# Fitting a minibinder to the FAD assembly factor SdhE

The site on SdhE, an FAD assembly factor from Parvibaculaceae, poses a problem of mixed chemistry. Its helices and loops set several arginines among a tryptophan, a histidine, a lysine, an aspartate and a leucine, so a binder must accommodate charges and nonpolar surfaces side by side.

Target sequence: MSTKETIETRKRRIAWRAAHRGMKEMDLLLGGFVRERIGDMDAAALDELEALVALPDGTLYNWIAGREAVPAEYDTPLLAALMAVRYRPGDYARRQG

Starting minibinder, 75 residues: SIKKELAKEAEKLVKKVLKYYKKYGEATGFTKEDIKKMGRVAKKRAKQGENEAFIKDVVETIKKILAEYEELDAQ

Here is the predicted structure of the unmutated complex.
Amino acid sequence: MSTKETIETRKRRIAWRAAHRGMKEMDLLLGGFVRERIGDMDAAALDELEALVALPDGTLYNWIAGREAVPAEYDTPLLAALMAVRYRPGDYARRQG
Amino acid sequence: SIKKELAKEAEKLVKKVLKYYKKYGEATGFTKEDIKKMGRVAKKRAKQGENEAFIKDVVETIKKILAEYEELDAQ
């Protein structure tokens, strides 16, 4: 078993997985959300983020779209912050600089 | 075709990364499965008409990983 994971390598893996999903909309929404926030996270915050990123696109999309209620075990400030993000199609282009 | 060339580059880079993976394992934080998927994602998404910027991001990720392995190898 490898035991040499650093916080920086962990952040890199989580950010990559967040941005490379099965749905383009989720790539941009979750990938952008993580990119904006992950730099300042400590290990405890990364535990919560990693669990969120591990969820299937369909599950997250149904919660964000209001098609399903968020189960109590996932009803966290982090998920609430994600659900509050307003993705705009032009944000990616405007932020390339 | 720029997307086709980027996908080919991703595959070449993944092959190089996997050779280093045999020596250094998960030193960069990525599993073997993650690394293999990077090449497949680049190819699949390019074929599906994905945005060029997405494909470039995948290539840049692989390049950064390769550079880190090369740095380890140079120690």

All structures and binding outcomes here are computed, and none is measured experimentally. Each step makes one mutation in the working design, the best so far, and is compared with it.

## 1. Position 53

Phenylalanine in place of the binder's Ala53 is predicted to be harmless. Neither side chain makes steady contact with the target from this spot in helix 3, so the added ring apparently goes unused. Alanine stays.

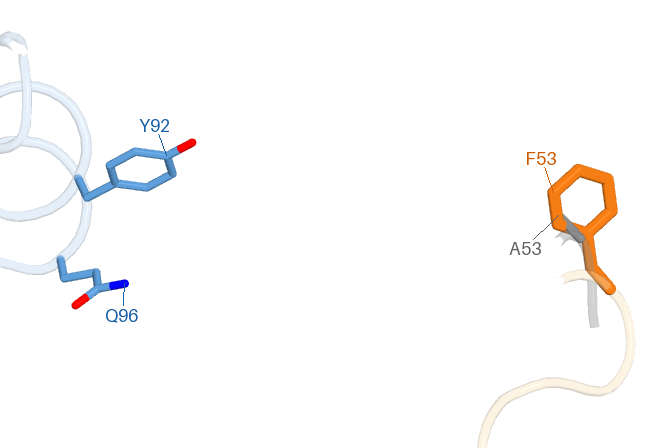
Phenylalanine in place of Ala53, with target Tyr92 and Gln96; close-ups show the old side chain gray, the new one orange and target residues blue. Here and below, any dashes link polar atoms that lie close in one sampled model; the text goes by what most predictions agree on, which may be fewer bonds.

## 2. Position 29

Arginine in place of Gly29 is predicted to be very harmful. The loop glycine hydrogen-bonds through its backbone to target Arg13, whereas the mutant cannot be placed reliably on the target. The loop may need glycine's small size or backbone freedom, so glycine remains.

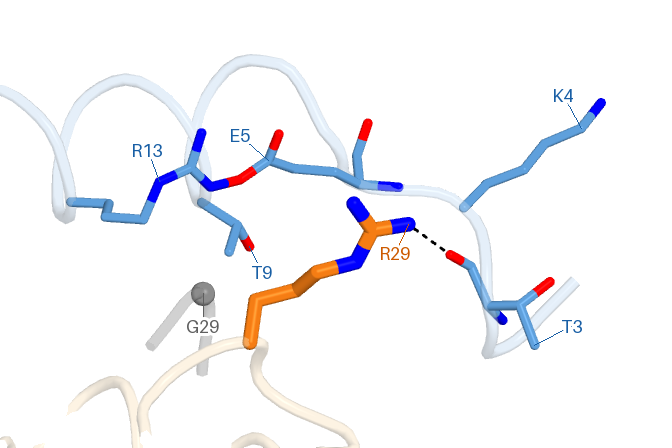
Arginine in place of Gly29, with target residues including Thr9 and Arg13.

## 3. Position 30

The prediction for leucine in place of Phe30 is harmful. The loop phenylalanine lies against target Arg12, Arg13 and Trp16; with leucine, the binding arrangement becomes uncertain. An aromatic ring can pair with both arginine and tryptophan, which may explain why hydrophobicity alone falls short. Phenylalanine stays.

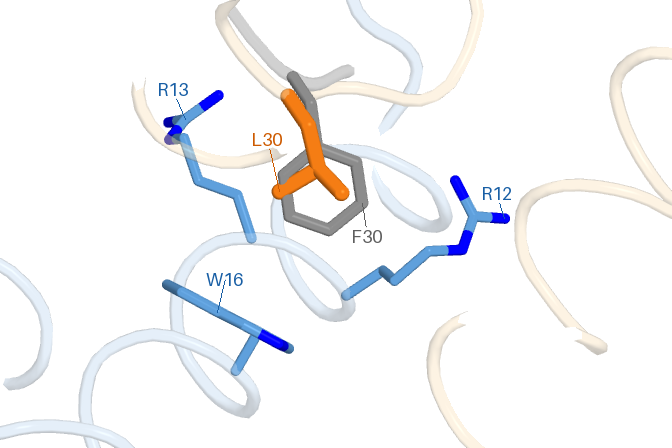
Leucine in place of Phe30, with target Arg12, Arg13 and Trp16.

## 4. Position 54

Tryptophan in place of Phe54, in helix 3, is predicted to be harmless. The ring trades target His20 for Lys24, Asp27 and Leu28, while binder Arg45 gains a hydrogen bond to the backbone of target Ala19. These changes seem to balance out, and phenylalanine is retained.

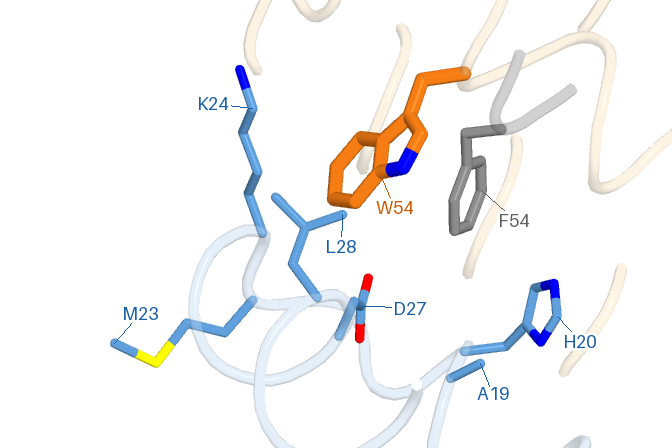
Tryptophan in place of Phe54, with target residues including His20, Lys24, Asp27 and Leu28.

## 5. Position 45

Aspartate in place of Arg45 is predicted to be harmful. From helix 2, the arginine forms a salt bridge with target Asp27 and a hydrogen bond to the backbone of target Arg21. Aspartate pairs instead with target Arg94 as the binder shifts, and binder Lys64 and Glu68 gain contacts with target Arg12 and Thr9, respectively. These apparently cannot replace the original pairing, so arginine stays.

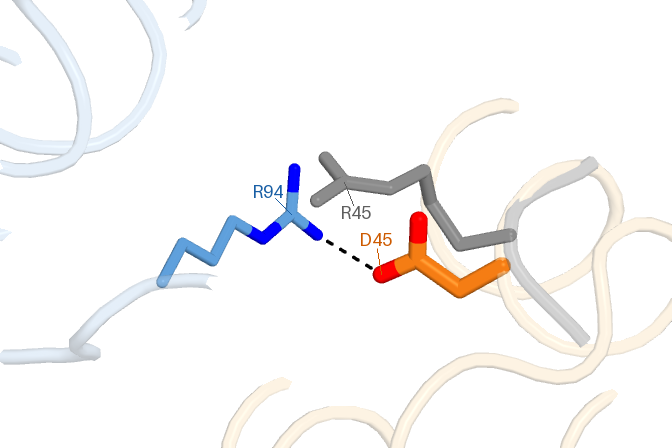
Aspartate in place of Arg45, with target Arg94 and the old binder laid onto the new pose.

## 6. Position 5

Lysine in place of Glu5 comes out as harmless in the prediction. This helix 1 position has no lasting target contact with either charge, which probably explains the indifference. The mutation is set aside.

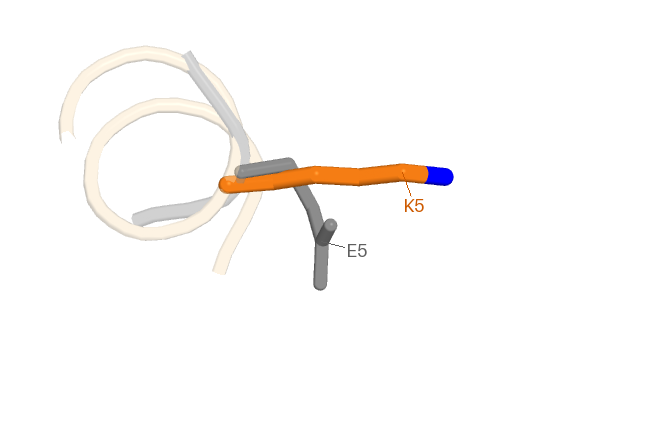
Lysine in place of Glu5, with the old binder laid onto the new pose and no target residue close enough to draw.

## 7. Position 57

Glutamate in place of Asp57 is predicted to be very helpful. Both acids hydrogen-bond from helix 3 to target His20, so the contacts alone do not explain the gain. The extra methylene may let the carboxylate meet the histidine at a better angle. Glu57 enters the working design.

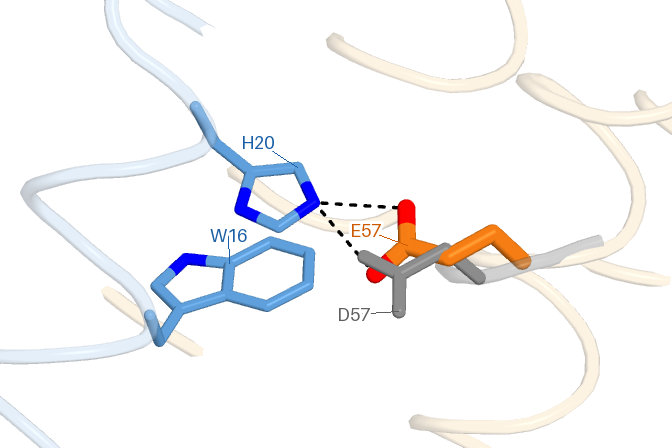
Glutamate in place of Asp57, with target Trp16 and His20.

## 8. Position 29

With tryptophan in place of Gly29, the predicted effect is very harmful. The backbone bond to target Arg13 survives and the ring meets target Thr9 and Arg12, but the binder shifts. Its Thr28 and Phe30 lose their contacts with Arg12, and its Lys37 loses a bond to the target's His20 backbone, although binder Arg45 and Phe54 gain contacts. As with arginine, bulk seems to disturb the loop's fit. Glycine is kept.

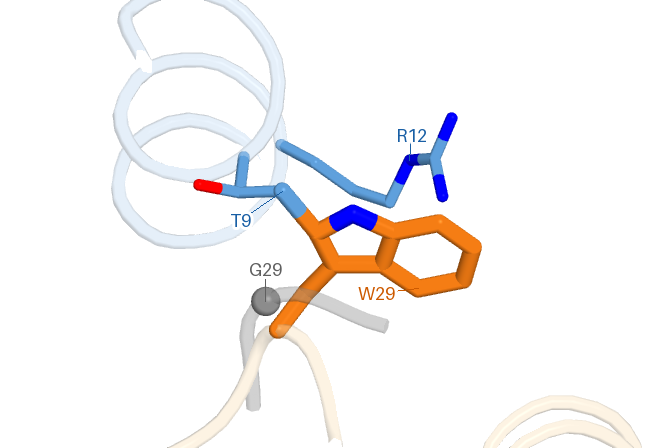
Tryptophan in place of Gly29, with target Thr9 and Arg12.

## 9. Position 30

Lysine in place of Phe30 is predicted to be very harmful. Packing against target Arg12, Arg13 and Trp16 gives way to a different pose, with the lysine forming a salt bridge to target Asp27. A positive charge probably sits poorly among arginines, and the ring is lost too. The working design is unchanged.

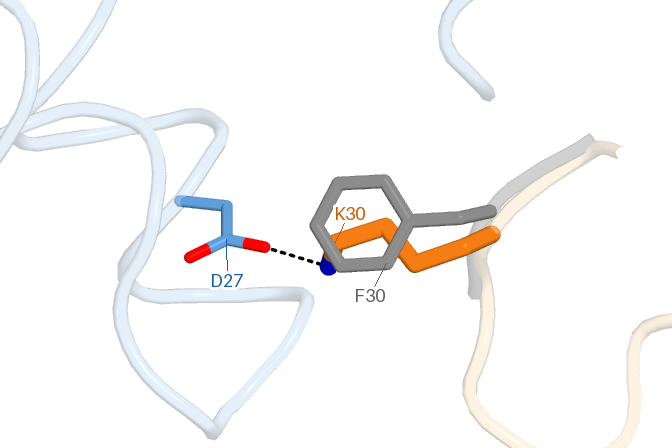
Lysine in place of Phe30, with target Asp27 and the old binder laid onto the new pose.

## 10. Position 38

Putting arginine in place of Met38 is predicted to be very harmful. Methionine rests on target Trp16 from helix 2, while the mutant yields no dependable model of the complex. Burying a charge at this nonpolar contact may be too costly. Methionine remains.

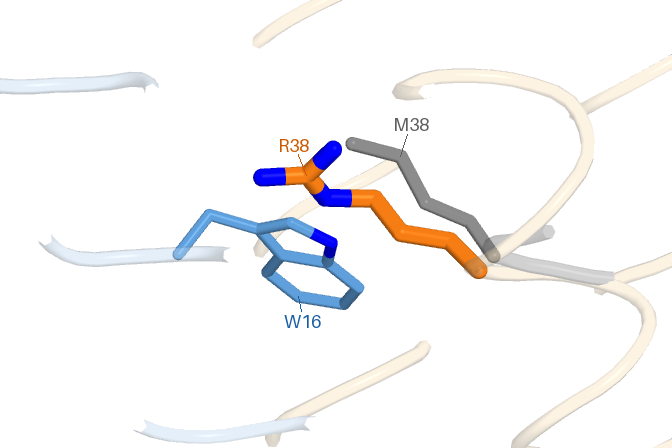
Arginine in place of Met38, with target Trp16 and the variant laid onto the earlier pose.

## 11. Position 50

Tryptophan in place of Glu50 is predicted to be helpful. This loop glutamate, close to the like charge of target Asp27 in the starting design, has no steady contact in the working design. Tryptophan lies against target Lys24 and Asp27, and the added packing is the likely benefit. Trp50 is carried forward alongside Glu57.

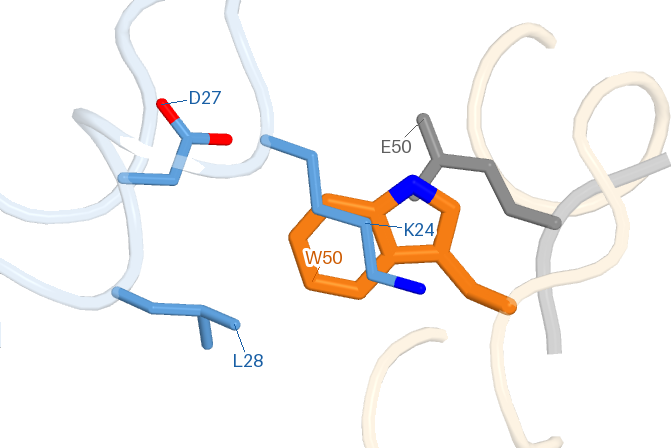
Tryptophan in place of Glu50, with target Lys24, Asp27 and Leu28.

## 12. Position 30

For isoleucine in place of Phe30, the prediction is very harmful. The branched side chain still touches target Arg13 but loses Arg12 and Trp16. Together with leucine and lysine, this suggests that the patch needs a broad, flat ring. Phenylalanine is retained.

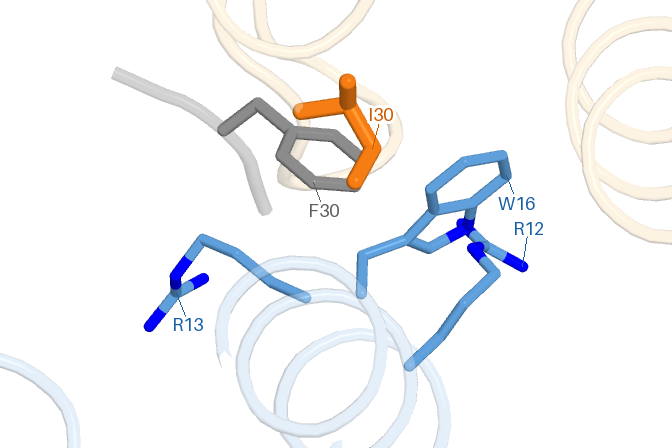
Isoleucine in place of Phe30, with target Arg12, Arg13 and Trp16.

## 13. Position 57

Alanine in place of Glu57 is predicted to be harmful. The hydrogen bond to target His20 disappears, and the methyl group finds no steady partner. This supports a role for the carboxylate, with glutamate apparently placing it better than aspartate. Glu57 stays.

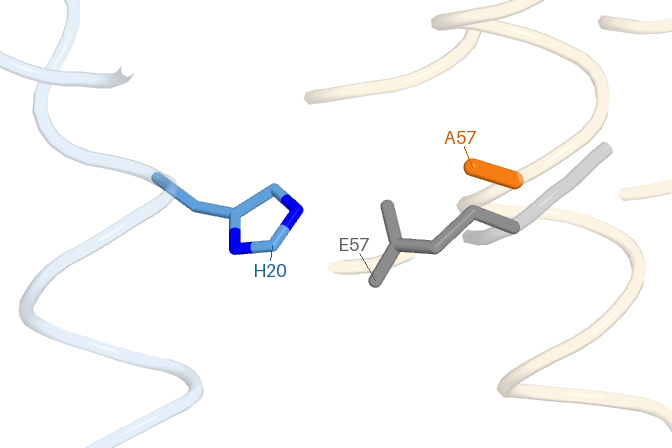
Alanine in place of Glu57, with target His20.

## 14. Position 73

Glutamate in place of Asp73 is predicted to be harmless. Near the end of helix 3, neither acid engages the target consistently, so extra reach has no evident use. Aspartate remains.

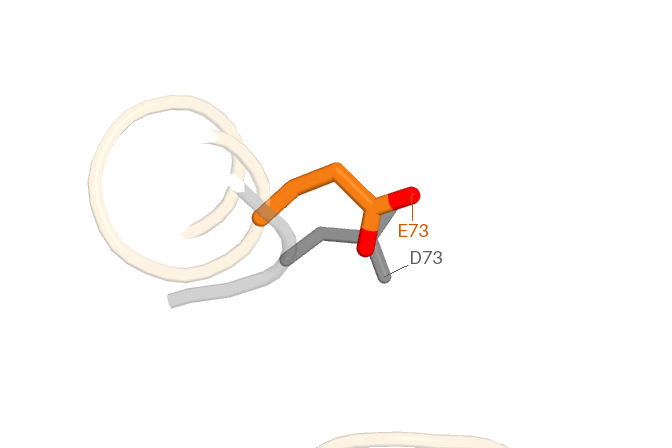
Glutamate in place of Asp73, with no target residue close enough to draw.

## 15. Position 24

The predicted effect of phenylalanine in place of Tyr24 is harmless. Either ring only grazes target Thr3 from helix 1, suggesting that the hydroxyl adds little to the interface. Tyrosine is kept.

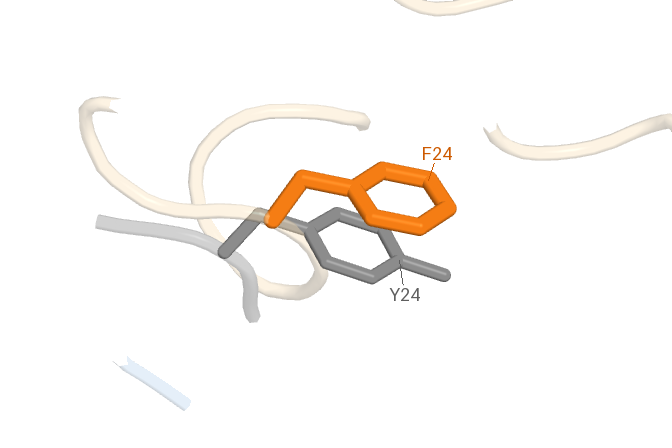
Phenylalanine in place of Tyr24, with no target residue close enough to draw.

## 16. Position 34

Glutamate in place of Asp34, in helix 2, is predicted to be very harmful. The salt bridge to target Arg17 persists, but binder Thr28 and Gly29 lose their backbone bonds to target Arg12 and Arg13, and binder Trp50 leaves target Asp27. New contacts from binder Arg45, Glu57 and Lys64 do not compensate. The longer acid may hold its bridge at the expense of the nearby loop. Aspartate stays.

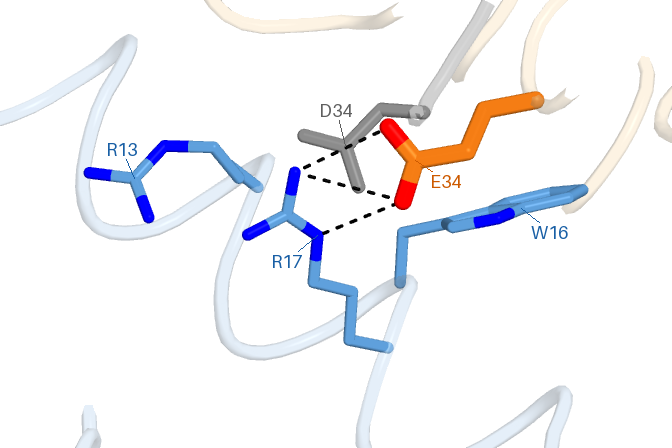
Glutamate in place of Asp34, with target Arg13, Trp16 and Arg17.

## The resulting design

The best design has glutamate in place of Asp57 and tryptophan in place of Glu50. Its interface is modelled with confidence, and it is predicted to bind far better than the start.

Final sequence: SIKKELAKEAEKLVKKVLKYYKKYGEATGFTKEDIKKMGRVAKKRAKQGWNEAFIKEVVETIKKILAEYEELDAQ

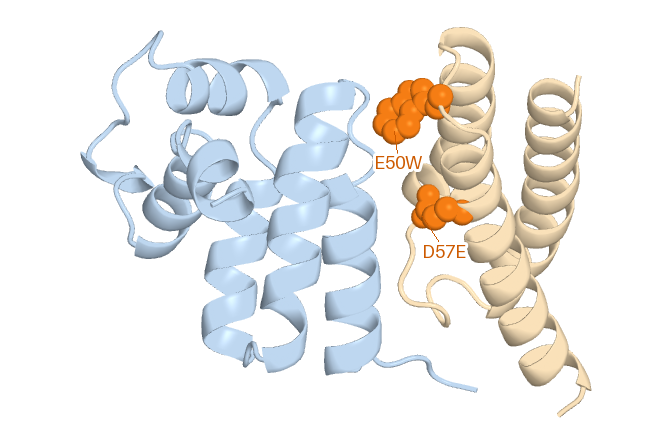
The whole final complex, with the target pale blue, the binder pale orange and the side chains that differ from the start as orange spheres.

## What this target wants

The predictions favor a binder loop fitted closely to target Arg12, Arg13 and Trp16, with backbone hydrogen bonds from Thr28 and Gly29 and an aromatic ring at position 30. They disfavor bulk at 29 and aliphatic or positive replacements at 30. Target Trp16 also appears to want a nonpolar neighbor such as binder Met38, where arginine fares badly.

Acid length is best chosen site by site: the predictions favor a short aspartate at binder position 34 for target Arg17, but a longer glutamate at 57 for target His20. Around target Asp27, they favor arginine over an acid at 45, and tryptophan at 50, which also covers target Lys24. Position 54 accepts either phenylalanine or tryptophan.

Binder Lys37, Val41 and Glu68 also contact the target, but their preferences are untested. The mutations tried at 5, 24, 53 and 73 offer no predicted gain. Above all, the predictions argue against adding or stretching a contact at the cost of the loop's fit.